Student: How does a nanobody grip a site where greasy valines and leucines lie among charged side chains and backbone groups that need hydrogen-bond partners? The target is the UPF0125 protein H0T80_00200 from a Betaproteobacteria bacterium.

Target sequence: MIAETLAATVAYAAPGIEELVAVTLPVNATVGQAVAKSGLVERLKLHDQELEVAIFGQRARLDTPLANGDRIELTRALLADPKDVRRARARRSG

Starting nanobody: EVQLQASGGGLVQAGGSLRLSCAASGSNVLGGSAAWYRQSPGKERELVAKSFFGIPSYADSVKGRFTISNDAAKNTVDLQMNSLKPEDTAVYYCNANRSNRISFRPSGDDVWGQGTQVTVSS

Predicted structure:
């Protein structure tokens, strides 16, 4: 028997904010589709933020296929490492 | 292998319309964060429109004239361009974020389509 849908959970955590949303998706759905289905980006106004995704604490790409029961962790990305910050400042001075 | 294919460019008179389409193969990369960029001769590539987990945003120069839309079932992202101006003449590129880090700006892990030329004559 082959399931036509999978269930996943999208979690967002930041200081003072913890959100958990269950989503149902077609089989072969991706991390990116789950984040979109959760509505968290719009509801929490994250569209101006750099974000990171992981599945059970392991880095995941947006096109990573989901398994039933996956927990997707969405967080604000920290500032880039010092090398990236220096490159950004150099481009502005050029 | 993941690929994006942009299409729909062409020559159009000022005031006209075009619809660009970006289709993905090899992976469902357009379901999360996808965008259209353009590059005019002698200029840097610039963001035109972005679908950030279904939330659209636009460069000021195209607001009210361009509409980005995502079709997850078809794995496509389209750009409807209305009221075209000569200033919109550029090569248009679609982009998808593939990384575990999602940014306003392109990164090395992004997937890019080949460009499609849009030329607006007055």
């Amino acid at each position: 028997m082959i399931a036509e849908t999978l269930a996943a959970t999208v979690a967002y955590a930041a200081p003072g904010i913890e959100e958990l949303v269950a989503v149902t998706l077609p089989v072969n759905a991706t991390v990116g589709q789950a984040v979109a289905k959760s509505g968290l980006v719009e509801r929490l106004k994250l569209h101006d933020q750099e974000l990171e995704v992981a599945i059970f604490g392991q880095r995941a790409r947006l096109d990573t296929p989901l398994a039933n029961g996956d927990r997707i962790e969405l967080t604000r990305a920290l500032l880039a490492d010092p090398k990236d910050v220096r490159r950004a400042r150099a481009r502005r001075s050029g | 292998e993941v690929q994006l294919q942009a299409s729909g460019g062409g020559l159009v008179q000022a005031g006209g319309s075009l619809r660009l389409s970006c289709a993905a193969s090899g992976s469902n990369v357009l379901g999360g964060s996808a965008a259209w960029y353009r590059q005019s001769p002698g200029k840097e590539r610039e963001l035109v429109a972005k679908s950030f987990f279904g939330i659209p945003s636009y460069a000021d120069s195209v607001k009210g004239r361009f509409t980005i839309s995502n079709d997850a079932a078809k794995n496509t992202v389209d750009l409807q361009m209305n009221s075209l101006k000569p200033e919109d003449t550029a090569v248009y590129y679609c982009n998808a974020n593939r990384s575990n880090r999602i940014s306003f700006r392109p990164s090395g892990d992004d997937v890019w389509g080949q460009g499609t030329q849009v030329t607006v004559s007055s």

Tutor: It has to cover nonpolar surface while making up for the water it strips from polar groups. The structures and binding effects here all come from computation, so none is an experimental finding. Numbering runs sequentially along each chain, without an antibody scheme. Each trial is compared with the working design, meaning the best so far.

Student: Tighter or looser binding after S33G/F53Y/R101G?

Tutor: Much looser, by prediction, with no reliable pose. In the working design, CDR2's Phe53 rests on a patch including target Val35, Val41 and Leu62, CDR3's Arg101 forms a salt bridge with target Glu50, and CDR1's Ser33 grazes target Leu62. Burying a hydroxyl or losing the salt bridge could hurt, but the swaps aren't separated.

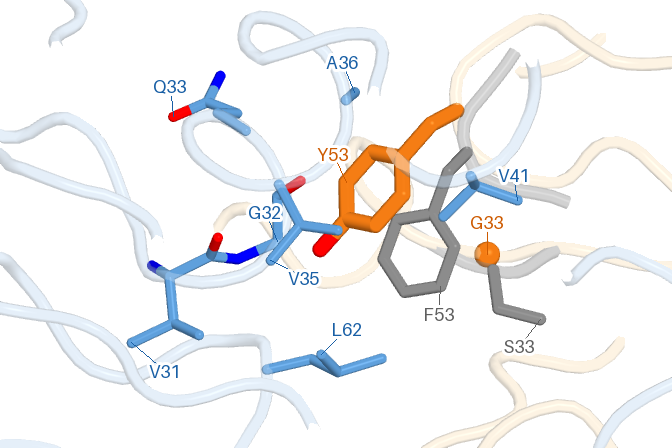
F53Y and S33G near target Val35, Val41 and Leu62, overlaid on the earlier pose, with old side chains gray, new ones orange and target residues blue. Each close-up shows one of several predicted models, with close polar atoms joined by dashes; the description keeps to bonds found in a majority of the models.

Student: Is N28L a favorable change?

Tutor: No, it is predicted to be strongly unfavorable. The binder's Asn28, in CDR1, only brushes target Thr30 and Asp63, yet leucine leaves no convincing pose. Such light contacts don't explain so large a loss.

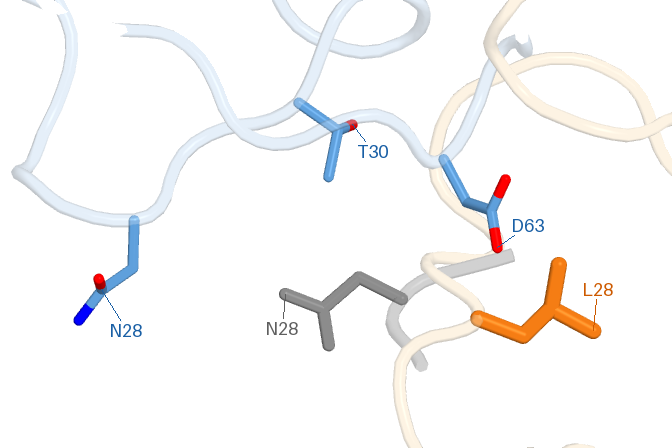
N28L, overlaid on the earlier pose, beside target Asn28, Thr30 and Asp63.

Student: What happens to binding in the G32L/N100S/R105K variant?

Tutor: It likely goes down. The binder's Leu32 settles against target Gly32, and its Ser100 keeps asparagine's backbone hydrogen bond to target Val53. However, its Lys105 loses the salt bridge that arginine makes with target Glu50, one possible cause.

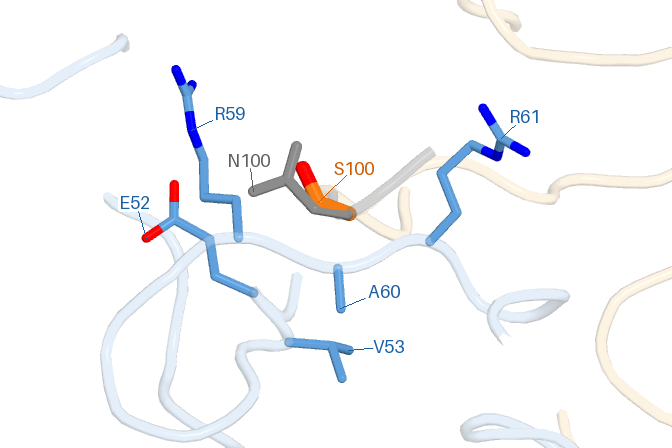
N100S beside target Val53, Arg59 and Ala60.

Student: Tighter or looser after N100L/R101D?

Tutor: Neither, really, in the prediction, so the working design stays. In CDR3, Leu100 trades the backbone bond to target Val53 for packing against target Leu51, Glu52, Val53 and Leu62. The binder's Asp101 pairs with target Arg59 instead of Glu50, but sits near the target's negative Glu52. Gains and losses may cancel.

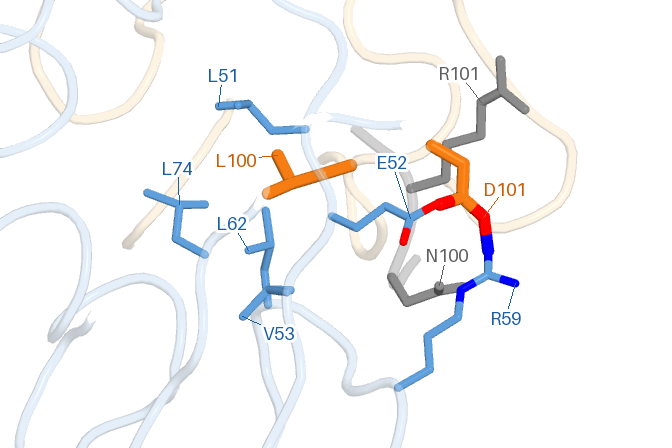
N100L/R101D near target Leu51, Glu52, Val53 and Arg59, with the old binder overlaid on the new pose.

Student: Does F52I/N97D/R105H favor binding?

Tutor: No, the computed effect is unfavorable, and the pose becomes uncertain. The binder gives up Phe52's ring against target Val41, His47 and Leu51, neutral Asn97 against target Leu62, and Arg105's pairing with target Glu50. Any of these could matter.

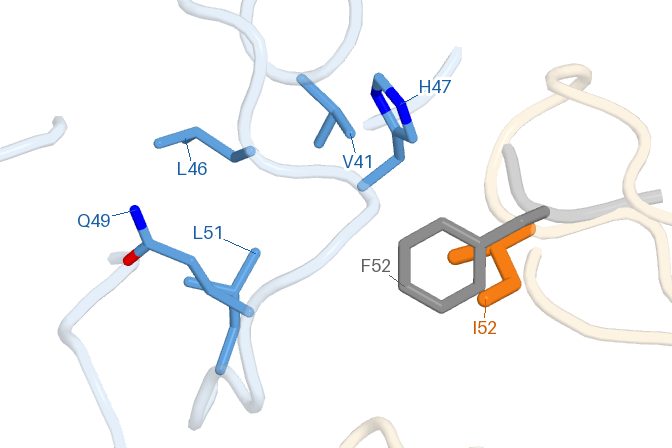
F52I beside target Val41, His47 and Leu51.

Student: What happens with R101D alone?

Tutor: Binding is expected to fall, and no dependable pose emerges. The binder's Arg101 pairs with target Glu50 and lies against target Glu52, so aspartate plausibly meets repulsion. Since the same swap comes out about neutral alongside N100L, that leucine appears to compensate.

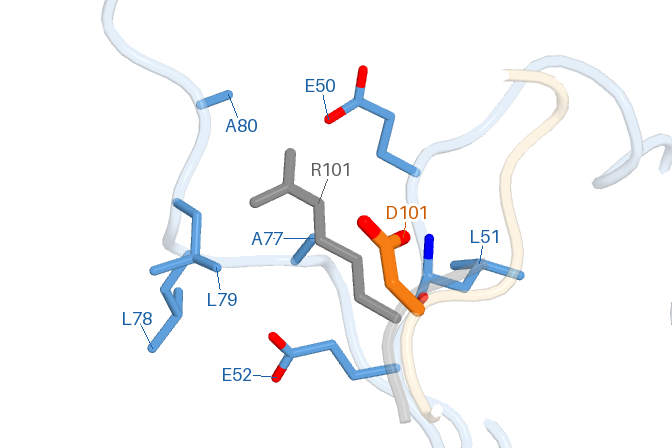
R101D near target Glu50, Glu52, Ala77 and Leu78.

Student: Tighter or looser with S99L/N100R/S103A?

Tutor: Looser, as modeled. Within CDR3, Leu99 makes little contact, like the serine before it, and Ala103 loses the hydrogen bond to target Glu50. The binder's Arg100 gains a salt bridge to target Glu52, but loses the backbone bond to target Val53 and sits near positive target Arg59. The new pairing may not cover those costs.

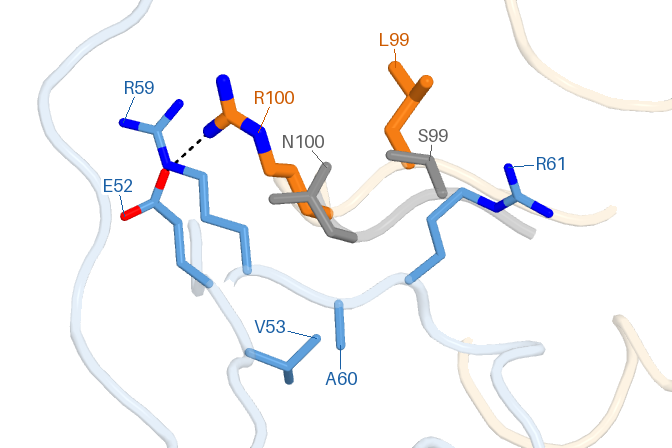
N100R and S99L near target Glu52, Val53 and Arg59.

Student: Is F53L favorable?

Tutor: Yes, it is predicted to be, and it enters the working design. The binder's Leu53 still touches target Val35, Val41 and Leu62, while giving up Gly32 and Ala36. In CDR3, Arg98 gains a backbone hydrogen bond to target Arg61, and Asn100 loses its bond to target Val53. Perhaps a smaller nonpolar side chain fits this patch more comfortably.

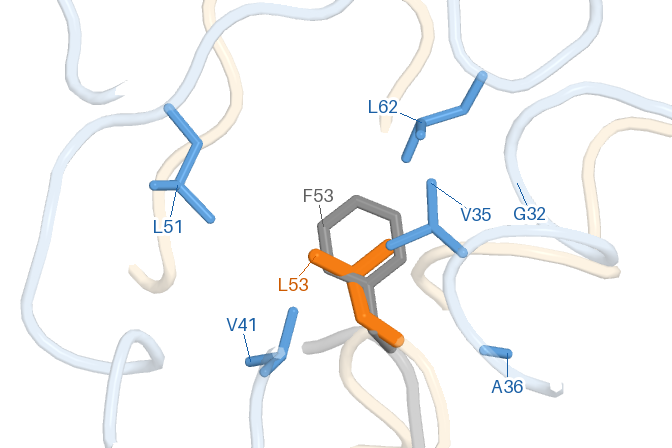
F53L among target Val35, Ala36, Val41 and Leu62.

Student: What does S99G do to binding?

Tutor: It likely goes up, and the swap is kept. Either residue only skims target Arg61 and Leu62, but the binder's neighboring Asn100 now hydrogen-bonds to the backbone of target Val53 and Ala60, while its Arg98 loses the bond to target Arg61. Glycine allows unusual backbone angles, which may let CDR3 settle better.

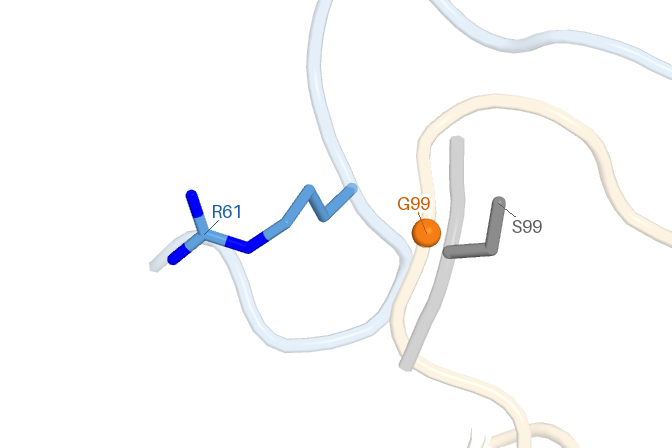
S99G beside target Arg61.

Student: Tighter or looser after N28E/S33T/I102L?

Tutor: Far looser, the prediction says, with no trustworthy pose. The working design's Asn28 bonds to the backbone of the target's own Asn28, and its Ser33 hardly makes contact. Its Ile102 pairs backbones with target Leu51 and nestles against target Val53 and Leu62. Leucine's different branching might spoil that fit, though either CDR1 swap could be responsible.

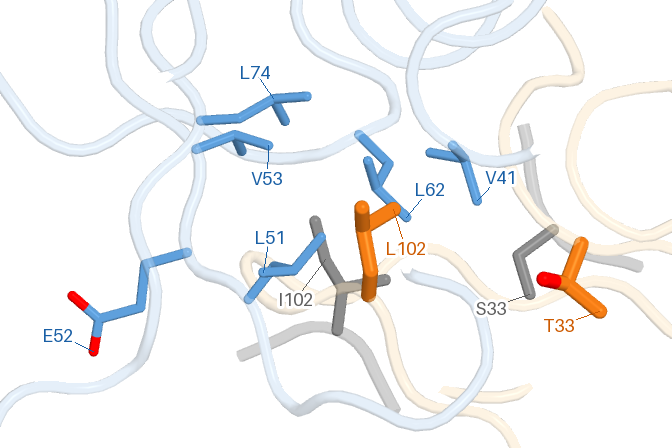
I102L and S33T near target Leu51, Val53 and Leu62.

Student: Would you call S57K/N97G/S107T favorable?

Tutor: Yes, predicted binding improves, and all three carry forward. CDR2's Lys57 reaches target His47, where serine has no lasting contact. In CDR3, position 107 stays free of steady contacts and Gly97 gives up most of asparagine's packing on target Leu62, while Arg98 and Gly99 both gain backbone hydrogen bonds with that leucine. Added flexibility may permit this pairing, but no swap can be credited individually.

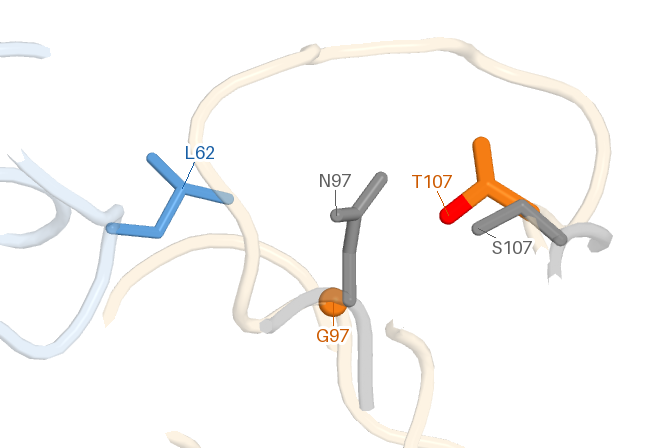
N97G and S107T with target Leu62.

Student: What happens in the F52H/G99M/I102Q variant?

Tutor: Binding is expected to drop sharply, and the pose shifts. The binder's His52 loses phenylalanine's packing on target His47, and its Met99 loses the backbone bond to target Leu62. Its Gln102 leaves target Leu51, Val53 and Leu62 for His47 and Asp48. A polar side chain may be a poor match for isoleucine's greasy seat.

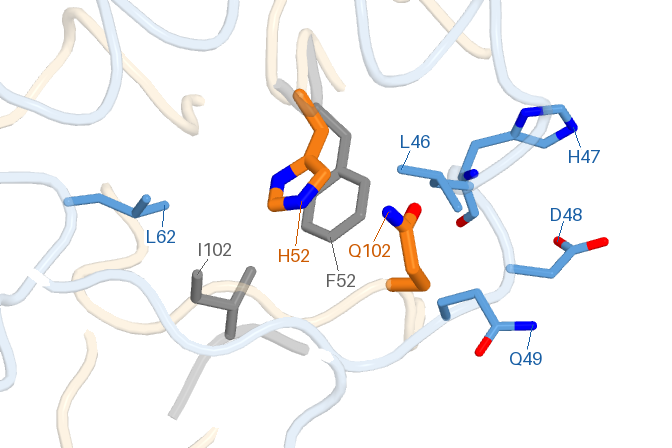
I102Q and F52H near target His47, Asp48 and Leu62, with the old binder overlaid on the new pose.

Student: Tighter or looser after P56T/R101Y?

Tutor: Tighter, as computed, and both join the working design. By this stage the binder's Arg101 bonds to the backbone of target Leu79 and Ala80, with no salt bridge to Glu50. Tyrosine hydrogen-bonds to target Glu50 and lies against it and Ala77. That could explain the gain, although binder position 56, without steady contact before or after, might act through CDR2's shape.

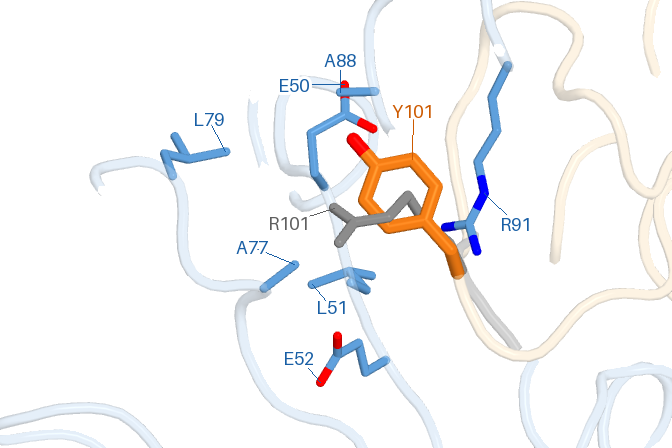
R101Y near target Glu50, Ala77 and Leu79.

Student: Is R98P a favorable swap?

Tutor: No, it is modeled as highly unfavorable, with no settled pose. The binder's Arg98 makes a salt bridge with target Asp63 and a backbone bond with target Leu62. Proline lacks both the charge and a backbone NH, and it stiffens the loop, so it may disrupt both contacts.

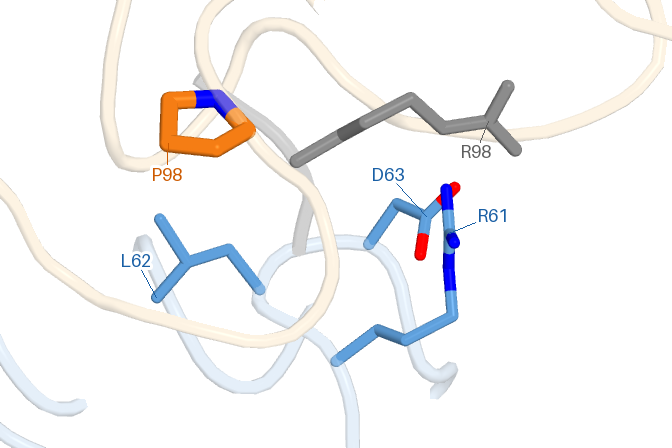
R98P beside target Arg61, Leu62 and Asp63.

Student: What happens with S33G by itself?

Tutor: Predicted binding goes down. The binder's faint contact from Ser33 to target Leu62 disappears, and its Phe52 and Leu53 both come off target Val41, despite some new packing elsewhere. Serine may help position those CDR2 side chains.

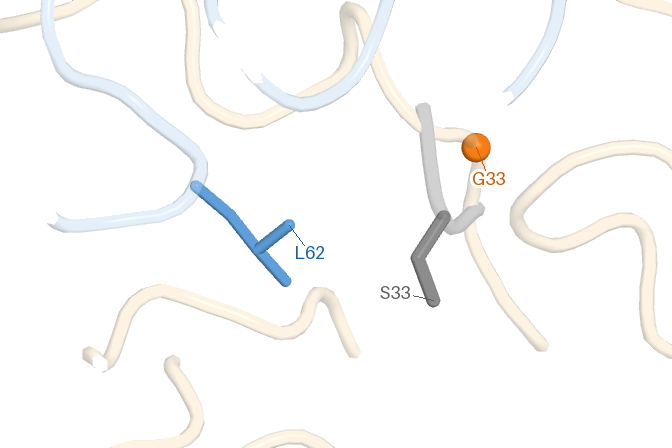
S33G beside target Leu62.

Student: Tighter or looser after G99S/N100I/P106V?

Tutor: Much looser, by prediction. In CDR3, Ser99 loses glycine's backbone bond to target Leu62, and Ile100 lies against target Val53 and Arg61 without asparagine's bonds to the target backbone. Binder position 106 has no stable contact either way. Lost hydrogen bonds are a plausible cause, though the earlier N100L/R101D result suggests that a nonpolar residue at 100 can be tolerated in another setting.

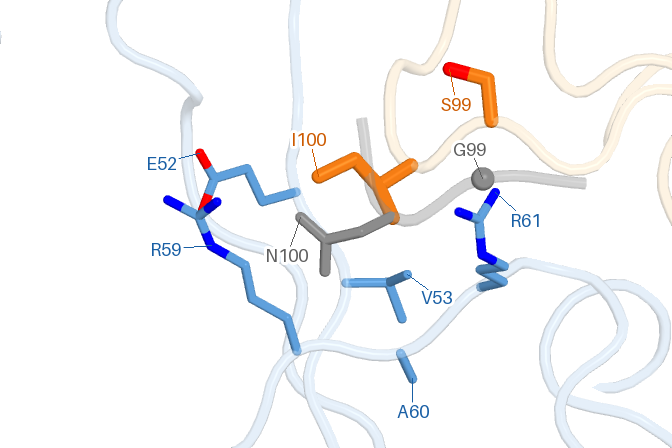
N100I and G99S near target Val53, Ala60 and Arg61.

Student: Which design comes out best overall?

Tutor: The one carrying F53L/P56T/S57K/N97G/S99G/R101Y/S107T. It is predicted to bind far better than the starting nanobody, and its interface is modeled with confidence.

Final sequence: EVQLQASGGGLVQAGGSLRLSCAASGSNVLGGSAAWYRQSPGKERELVAKSFLGITKYADSVKGRFTISNDAAKNTVDLQMNSLKPEDTAVYYCNAGRGNYISFRPTGDDVWGQGTQVTVSS

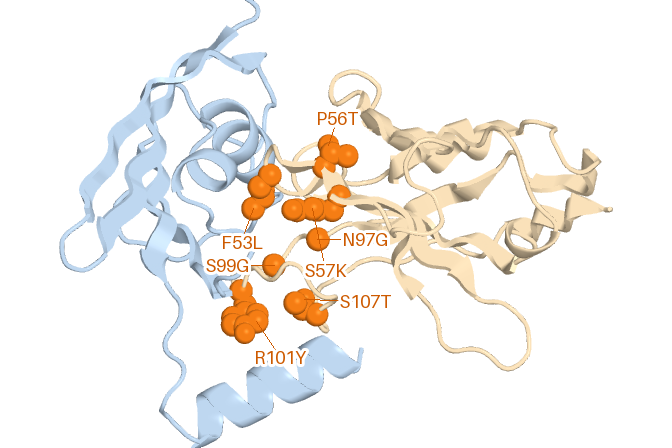
The whole final complex, with the target pale blue, the binder pale orange and side chains that differ from the start as orange spheres.

Student: So what does this target want from a binder?

Tutor: The predictions favor a CDR3 that hydrogen-bonds to the target's backbone. Binder Arg98 and Gly99 pair with target Leu62, binder Asn100 with target Val53 and Ala60, and binder Ile102 with target Leu51. Glycine at 99, and possibly at 97, seems to help the loop fit. The side chains then match their surroundings: positive Arg98 meets target Asp63, nonpolar Ile102 covers target Leu51, Val53 and Leu62, and hydroxyl-bearing Tyr101 and Ser103 bond to target Glu50.

In CDR2, they favor nonpolar packing, with Phe52 on target Val41 and His47, and leucine over phenylalanine at 53 against target Val35 and Val41. In CDR1, they favor keeping the small polar Asn28 and Ser33, even where their contacts look slight.

They argue against proline at binder position 98, leucine at 28, glycine at 33 and aspartate introduced alone at 101. Replacing the binder's Phe52 or Ile102 also looks risky, though that evidence comes only from combined swaps.